User: My target is a molybdenum carrier protein from Caudoviricetes, and my starting design is a 76-residue minibinder.

Target: MINLVEHKSSSYAPRTYHNASQGITLALAVDFTTAGEKLTTKAAGEGRIVHCDAKNFATSWLPSARKLYKLLVDNDCRVVNVAGNGIYTFAKYGFTQVTVNDMIRQILHQVDTHWPLEKVVSGGQTGADLAGLIASAKIGIPCTGTWPKGFKMRFEDGVDRDHTIEQIMEIMNQYA

Starting binder: MSISEEIREIERKIERAKSHEELVRLLKELYKLAEESGNTPLATAVYLALGVVEDGDESKFRRYQRRFLKLLERYT

This is the structural model for those sequences.
């Protein structure tokens, strides 16, 4: 059900484009001005991305779910790419990984109820990407995370570190 | 007429709808009723459906109708 994939490139950009090409992008962020979010928007392209403002999630989640649902239906698409800030950015605004997981789960669950998803993909990074995998597993949607070479990701200190598959599974199990 | 009876009546009208314009009108009526009755799950479901249907392809209205009626089974 959960598939963990290592991209051949150690750079973040190749897997961002790979993921964006597979479906409609849901980008959850507190800060859309970061280099990562600008790349996410560029990779998705106009008309294939929903930007969901996590700072105002109580008012933004339902319109985001509606827009995501519409884009999926209009494109006859059952694949969602989950993207957005990493935990190193979310944490600066007081959000935890648990909170981000629940935000993504709420949107995906509503959409999946109306339009059963075949697959969720993400870039594997902490924050929104990881929330995409954790939320999908809780709902029962097949999912694939694609990391840069080395299963590279950053936690609150913002430092890239390599991981093993076993370490990633242990991290995800903390949220089960 | 009770709120539950009004919801069932609108559901029957949706099933018999013969045009895209009629379907949109009925979905909007259902949304108002769900909100007025405090039925947040139903109101949310109709809100999403309107996102697709309201500005959708009129030639697909039977597809929208069928999809919504199937979904409505979860809320009734």

Where do they meet?

Model: The site is mostly helical: target residues W61, L62, P63, A65, R66, Y69, K70, V73 and D74 form one stretch, while Q110, T113, H114 and the loop residue W115 form another. The binder faces it with T44, Y47, L48 and V52 on helix 3, and R67, L71 and R74 on helix 4.

All structures and effects on binding here are computed predictions, not measurements. Each step is compared with the parent sequence, meaning the best design so far.

User: Binder A45 grazes target H114, and binder L71 rests against target T113 and H114. Does the A45->L/L71->S variant lose affinity?

Model: Yes, it is predicted to. L45 packs against target H114 and forms a backbone hydrogen bond with it, while S71 keeps H114 but loses T113. Crowding at 45 or lost nonpolar surface at 71 could be responsible; this step cannot separate them.

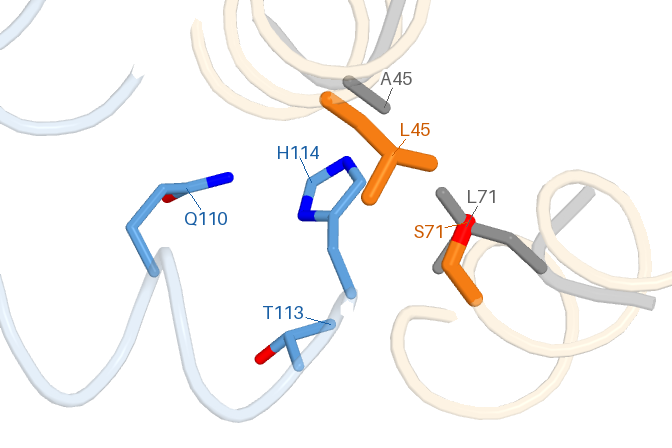
A45->L/L71->S near target Q110, T113 and H114, with old side chains gray, new ones orange and target residues blue. The close-ups each come from a single predicted structure, whose polar contacts are dashed; some don't hold up in repeat predictions, and the text doesn't count them.

User: Binder Y47 lies against target L62 and R66, with a backbone hydrogen bond to R66, and binder R67 leans on target W115. Explain what Y47->W/R67->Q does to binding.

Model: It severely impairs predicted binding. W47 keeps the tyrosine's contacts, but Q67 hardly reaches target W115, and binder V52 loses target K70. The bulkier ring may shift helix 3, or glutamine may cover the tryptophan less well than arginine does.

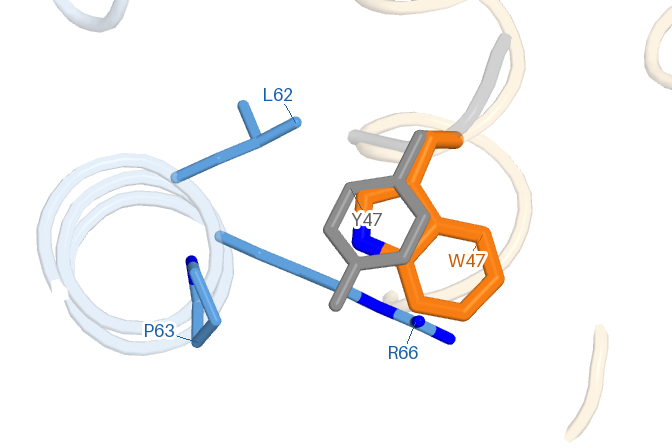
Y47->W beside target L62, P63 and R66.

User: Binder T44 contacts target Q110. Does T44->L compromise recognition?

Model: No, modelled recognition is essentially unaffected, and the parent sequence stays. L44 keeps target Q110 and adds L62, while binder Y75 gains a hydrogen bond to target H114. These extra contacts bring no clear benefit.

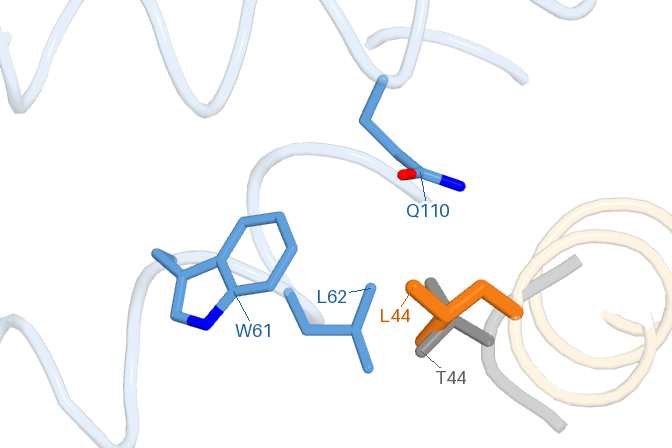
T44->L among target W61, L62 and Q110.

User: Take binder T44 again, on target Q110, together with binder L71, on target T113 and H114. Gain, loss or no change from T44->P/L71->I?

Model: No real change is predicted, so neither swap is kept. P44 trades target Q110 for W61 and L62, and I71 retains only H114. Binder R74 now hydrogen-bonds to the backbone of target T113, and binder Y75 to target Q110. Gains and losses may cancel.

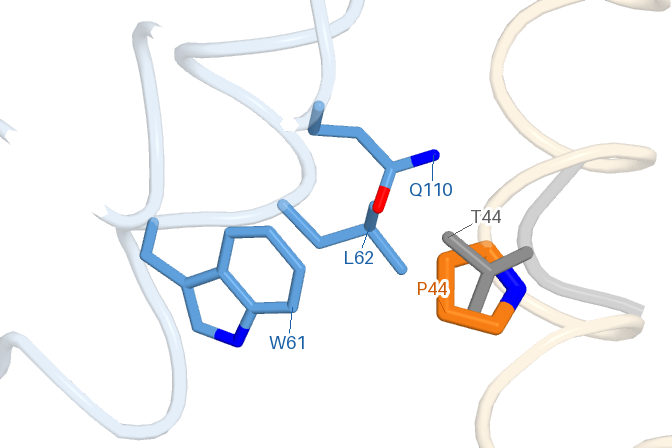
T44->P with target W61, L62 and Q110.

User: On helix 3, binder A49 and L50 only brush target Y69 and R66, respectively. What is the expected affinity change for A49->M/L50->M?

Model: None to speak of, and the parent sequence stands. Both methionines remain marginal contacts, with some reshuffling nearby. These positions probably lie too far toward the rim for added length to help.

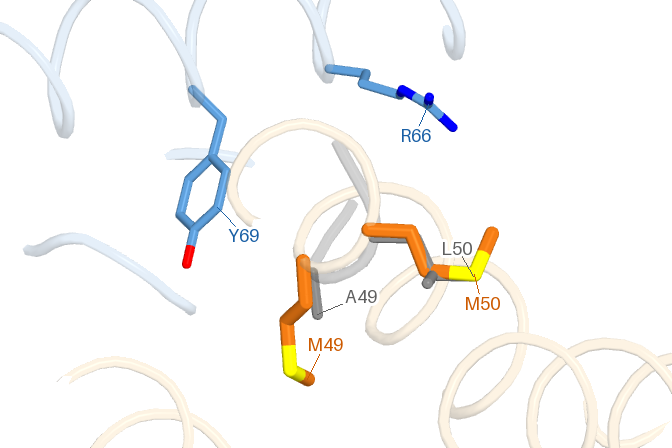
A49->M/L50->M near target R66 and Y69.

User: Binder L48 nestles among target R66, Y69, Q110 and H114. Which direction does affinity move with L48->N?

Model: Sharply downward in the prediction, which no longer places the binder reliably. Leucine bridges both stretches of the site, and a shorter, polar amide probably fills that space poorly while costing more to remove from water.

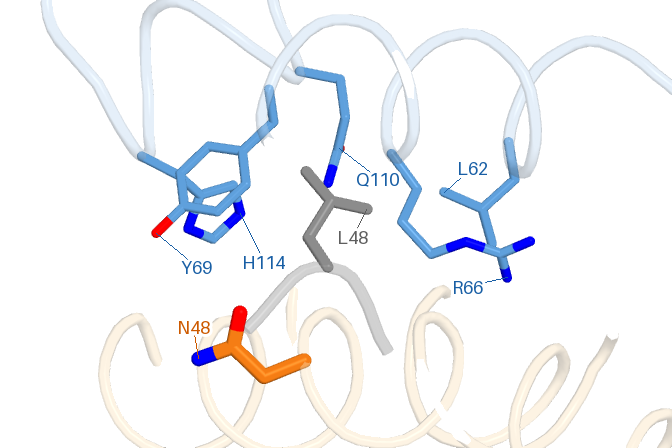
L48->N amid target L62, R66, Y69, Q110 and H114.

User: Return to binder Y47, against target L62 and R66. Does the variant with Y47->W alone lose affinity?

Model: Yes, a great deal of predicted affinity is lost, and the binding arrangement becomes uncertain. Tryptophan is therefore harmful even without the swap at 67. Being aromatic seems insufficient; the ring's size and shape likely matter.

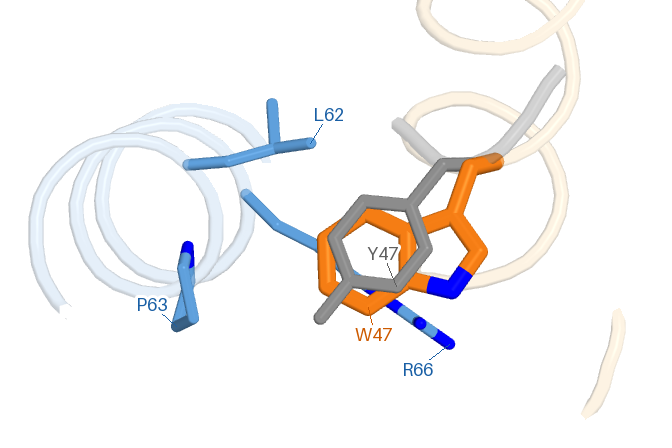
Y47->W alone, beside target L62, P63 and R66.

User: With binder Y47 on target L62 and R66, and binder R67 on target W115, explain what Y47->R/R67->Q does.

Model: It greatly impairs modelled binding, leaving no trustworthy contacts to read. Arginine at 47 would put positive charge beside target R66, so repulsion is plausible, though Q67 may contribute.

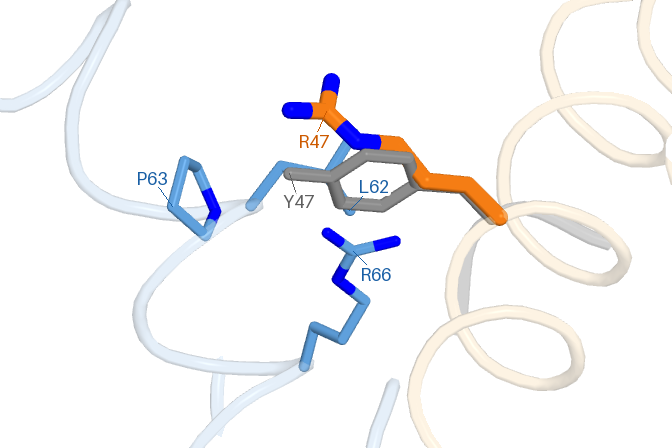
Y47->R overlaid on the parent's pose, near target L62, P63 and R66.

User: Binder S19 sits in a loop without lasting target contact, while binder L71 touches target T113 and H114. Does S19->T/L71->I compromise recognition?

Model: No, predicted recognition improves, and both swaps enter the parent sequence. T19 still makes no lasting contact. I71 packs against target H114, as binder A45 now does, and binder Y75 hydrogen-bonds to that histidine. Branched isoleucine may help the helices settle around it. However, neither swap is tested alone, and L71->I brings no gain when paired with T44->P.

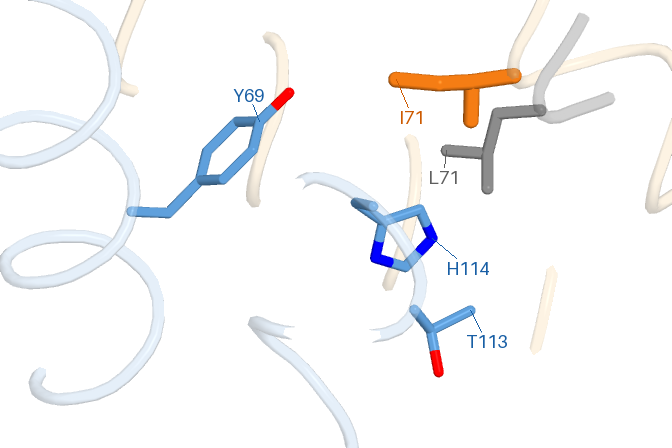
L71->I near target Y69, T113 and H114.

User: In this new parent, binder T44 still meets target Q110. Gain, loss or no change from T44->I?

Model: A predicted gain, and I44 joins the parent sequence. It reaches target W61 and L62 while keeping Q110, and binder L48 adds target A65. Isoleucine retains threonine's branching but offers more nonpolar surface. Shape probably matters too, since leucine misses W61 and proline gives up Q110, although those swaps use the earlier parent.

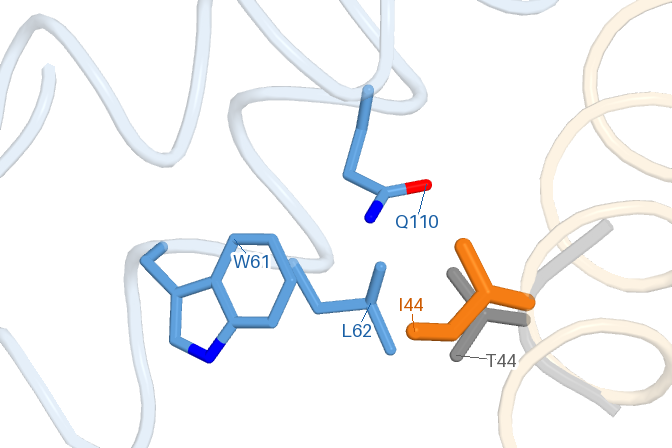
T44->I among target W61, L62 and Q110.

User: Binder Y47 now covers target L62, P63 and R66, and binder R74 touches target T113. What is the expected affinity change for Y47->G/R74->T?

Model: A large decrease, with no dependable placement of the binder. Glycine removes the ring and tends to destabilize helices, which could explain it, but shortening residue 74 may share the blame.

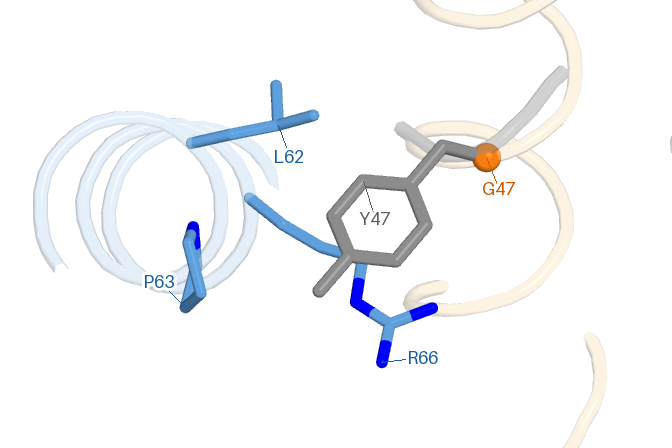
Y47->G superimposed on the parent's pose, with target L62, P63 and R66.

User: Binder A45 sits against target H114. Which direction does affinity move with A45->L alone?

Model: Steeply downward, as computed. L45 makes a backbone hydrogen bond with target H114 but loses the packing against it. Binder Y75 loses its bond to that histidine, and binder L48 loses target Y69. Leucine probably wedges apart a spot where alanine fits closely.

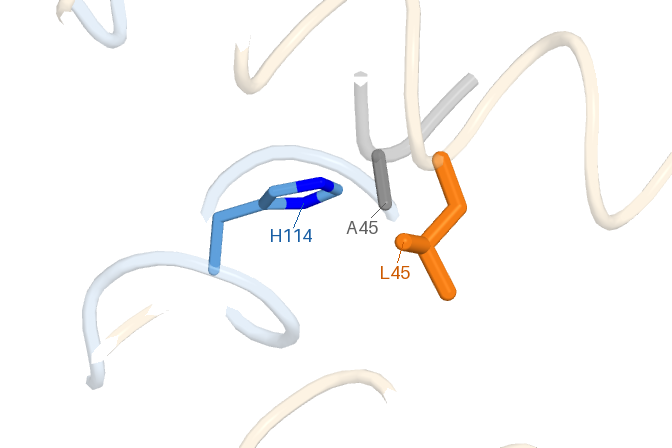
A45->L next to target H114.

User: Binder A45 contacts target H114, and binder A49 skims target Y69. Does the A45->D/A49->V variant lose affinity?

Model: Yes, the predicted loss is large. D45 packs against target H114 and hydrogen-bonds to it and Q110, while V49 stays peripheral. Binder Y75 loses its hydrogen bond, and binder L48 leaves target A65. The new bonds may not repay burying a charge, though valine's effect is not separated.

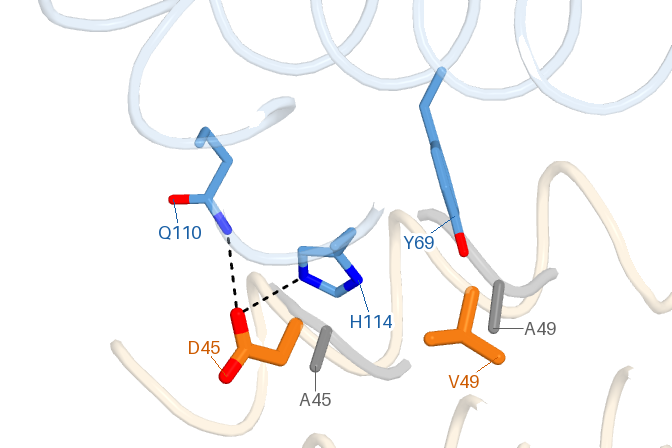
A45->D/A49->V near target Y69, Q110 and H114.

User: Binder V52 fits against target Y69, K70 and V73, and binder R67 against target W115. Explain what V52->P/R67->H does to binding.

Model: It impairs predicted binding. Both positions keep their partners, and H67 adds hydrogen bonds to target Y69 and the backbone of H114. The contacts do not explain the loss; proline, lacking a backbone NH, may strain helix 3.

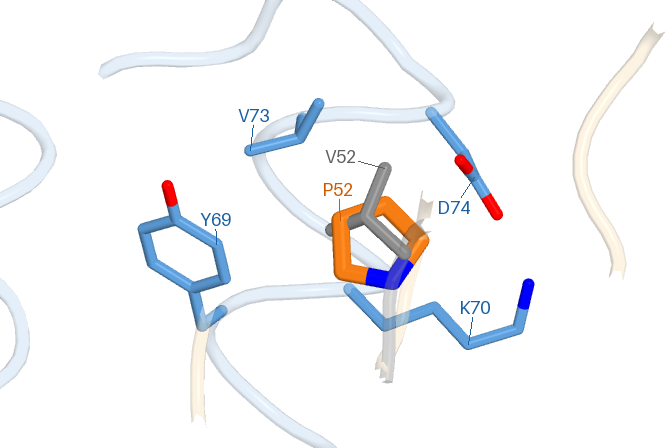
V52->P facing target Y69, K70, V73 and D74.

User: Binder D55, in a loop, just reaches target K70, and binder R74 rests on target T113. Does D55->S/R74->Y compromise recognition?

Model: Yes, modelled recognition suffers. S55 hydrogen-bonds to target K70, but Y74 has no stable partner on the target. Losing the T113 contact, or the negative charge near that lysine, may outweigh the new bond.

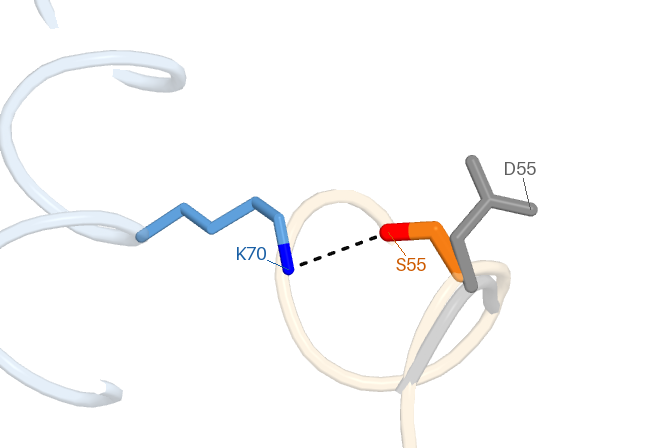
D55->S beside target K70.

User: Binder Y75, on helix 4, hydrogen-bonds to target H114. Gain, loss or no change from Y75->F?

Model: A predicted loss. F75 makes no persistent target contact, and binder A45 also comes away from target H114. Since only a hydroxyl is removed, its hydrogen bond likely helps hold this part of the interface together.

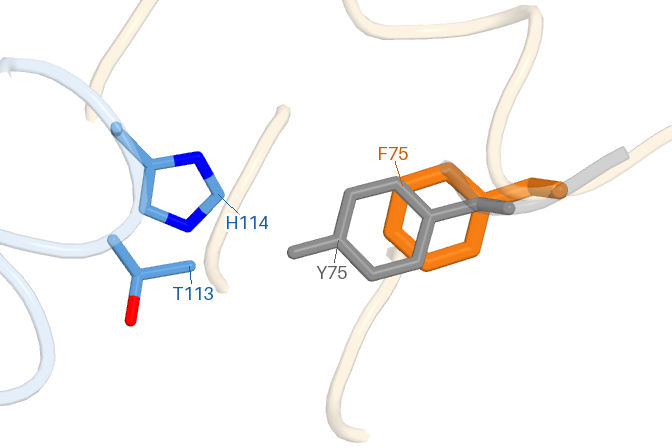
Y75->F near target T113 and H114.

User: Binder L48 lies among target A65, R66, Y69 and H114, with binder A49 grazing target Y69. What is the expected affinity change for L48->R/A49->E?

Model: A large decrease, and the binder's position is uncertain. Arginine would force a charge into a packed space beside target R66, a likely penalty, though E49 could also hurt.

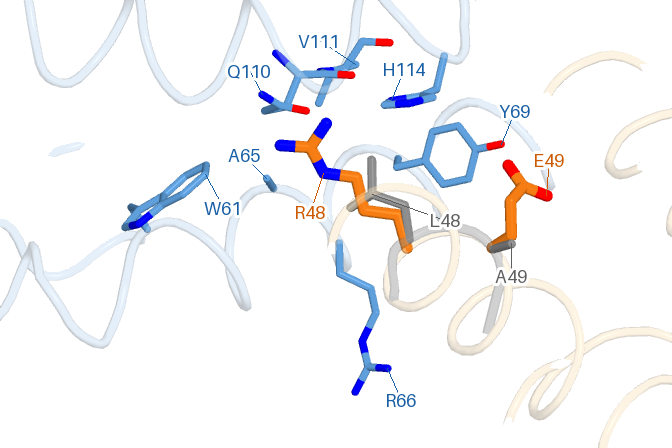
L48->R/A49->E overlaid on the parent's pose, with target residues including A65, R66, Y69 and H114.

User: Binder L48 has those same partners, and binder G51, a helical turn along, lightly touches target R66 and K70. Which direction does affinity move with L48->Q/G51->S?

Model: Far downward in the prediction, without a reliable bound arrangement. This fits the idea that position 48 needs a nonpolar side chain, although serine may also crowd the space glycine leaves open.

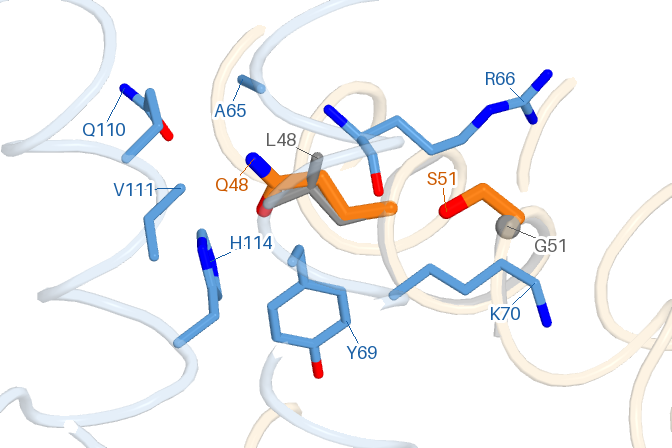
L48->Q/G51->S superimposed on the parent's pose, with target residues including A65, R66, Y69, K70 and H114.

User: Which design is best overall?

Model: The one carrying S19->T/T44->I/L71->I, which is predicted to bind far better than the start.

Final binder: MSISEEIREIERKIERAKTHEELVRLLKELYKLAEESGNTPLAIAVYLALGVVEDGDESKFRRYQRRFLKILERYT

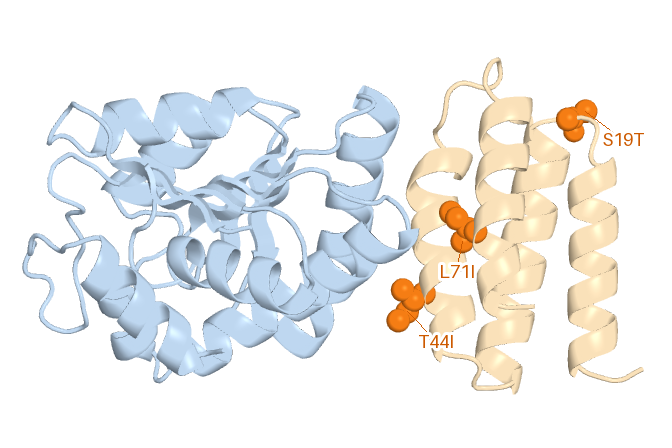
The final complex, with the target pale blue, the binder pale orange and the side chains from S19->T/T44->I/L71->I as orange spheres.

User: What does this target want from a binder?

Model: The predictions favor a largely nonpolar face on binder helix 3: isoleucine at 44 against target W61, L62 and Q110; tyrosine at 47 across L62, P63 and R66; leucine at 48 among A65, R66, Y69 and H114; and valine at 52 against Y69, K70 and V73.

Around target H114, they favor a small alanine at binder position 45 and a tyrosine hydroxyl at 75. Binder I71 belongs to the best design, as do R67 and R74 on target W115 and T113, but the evidence for these and for V52 comes only from paired swaps.

They disfavor polar or charged residues at binder position 48, replacing Y47, and bulk at 45. Charge at 45 and proline at 52 are also suspect. Extra hydrogen bonds alone are a poor guide, since several variants gain them while losing predicted affinity.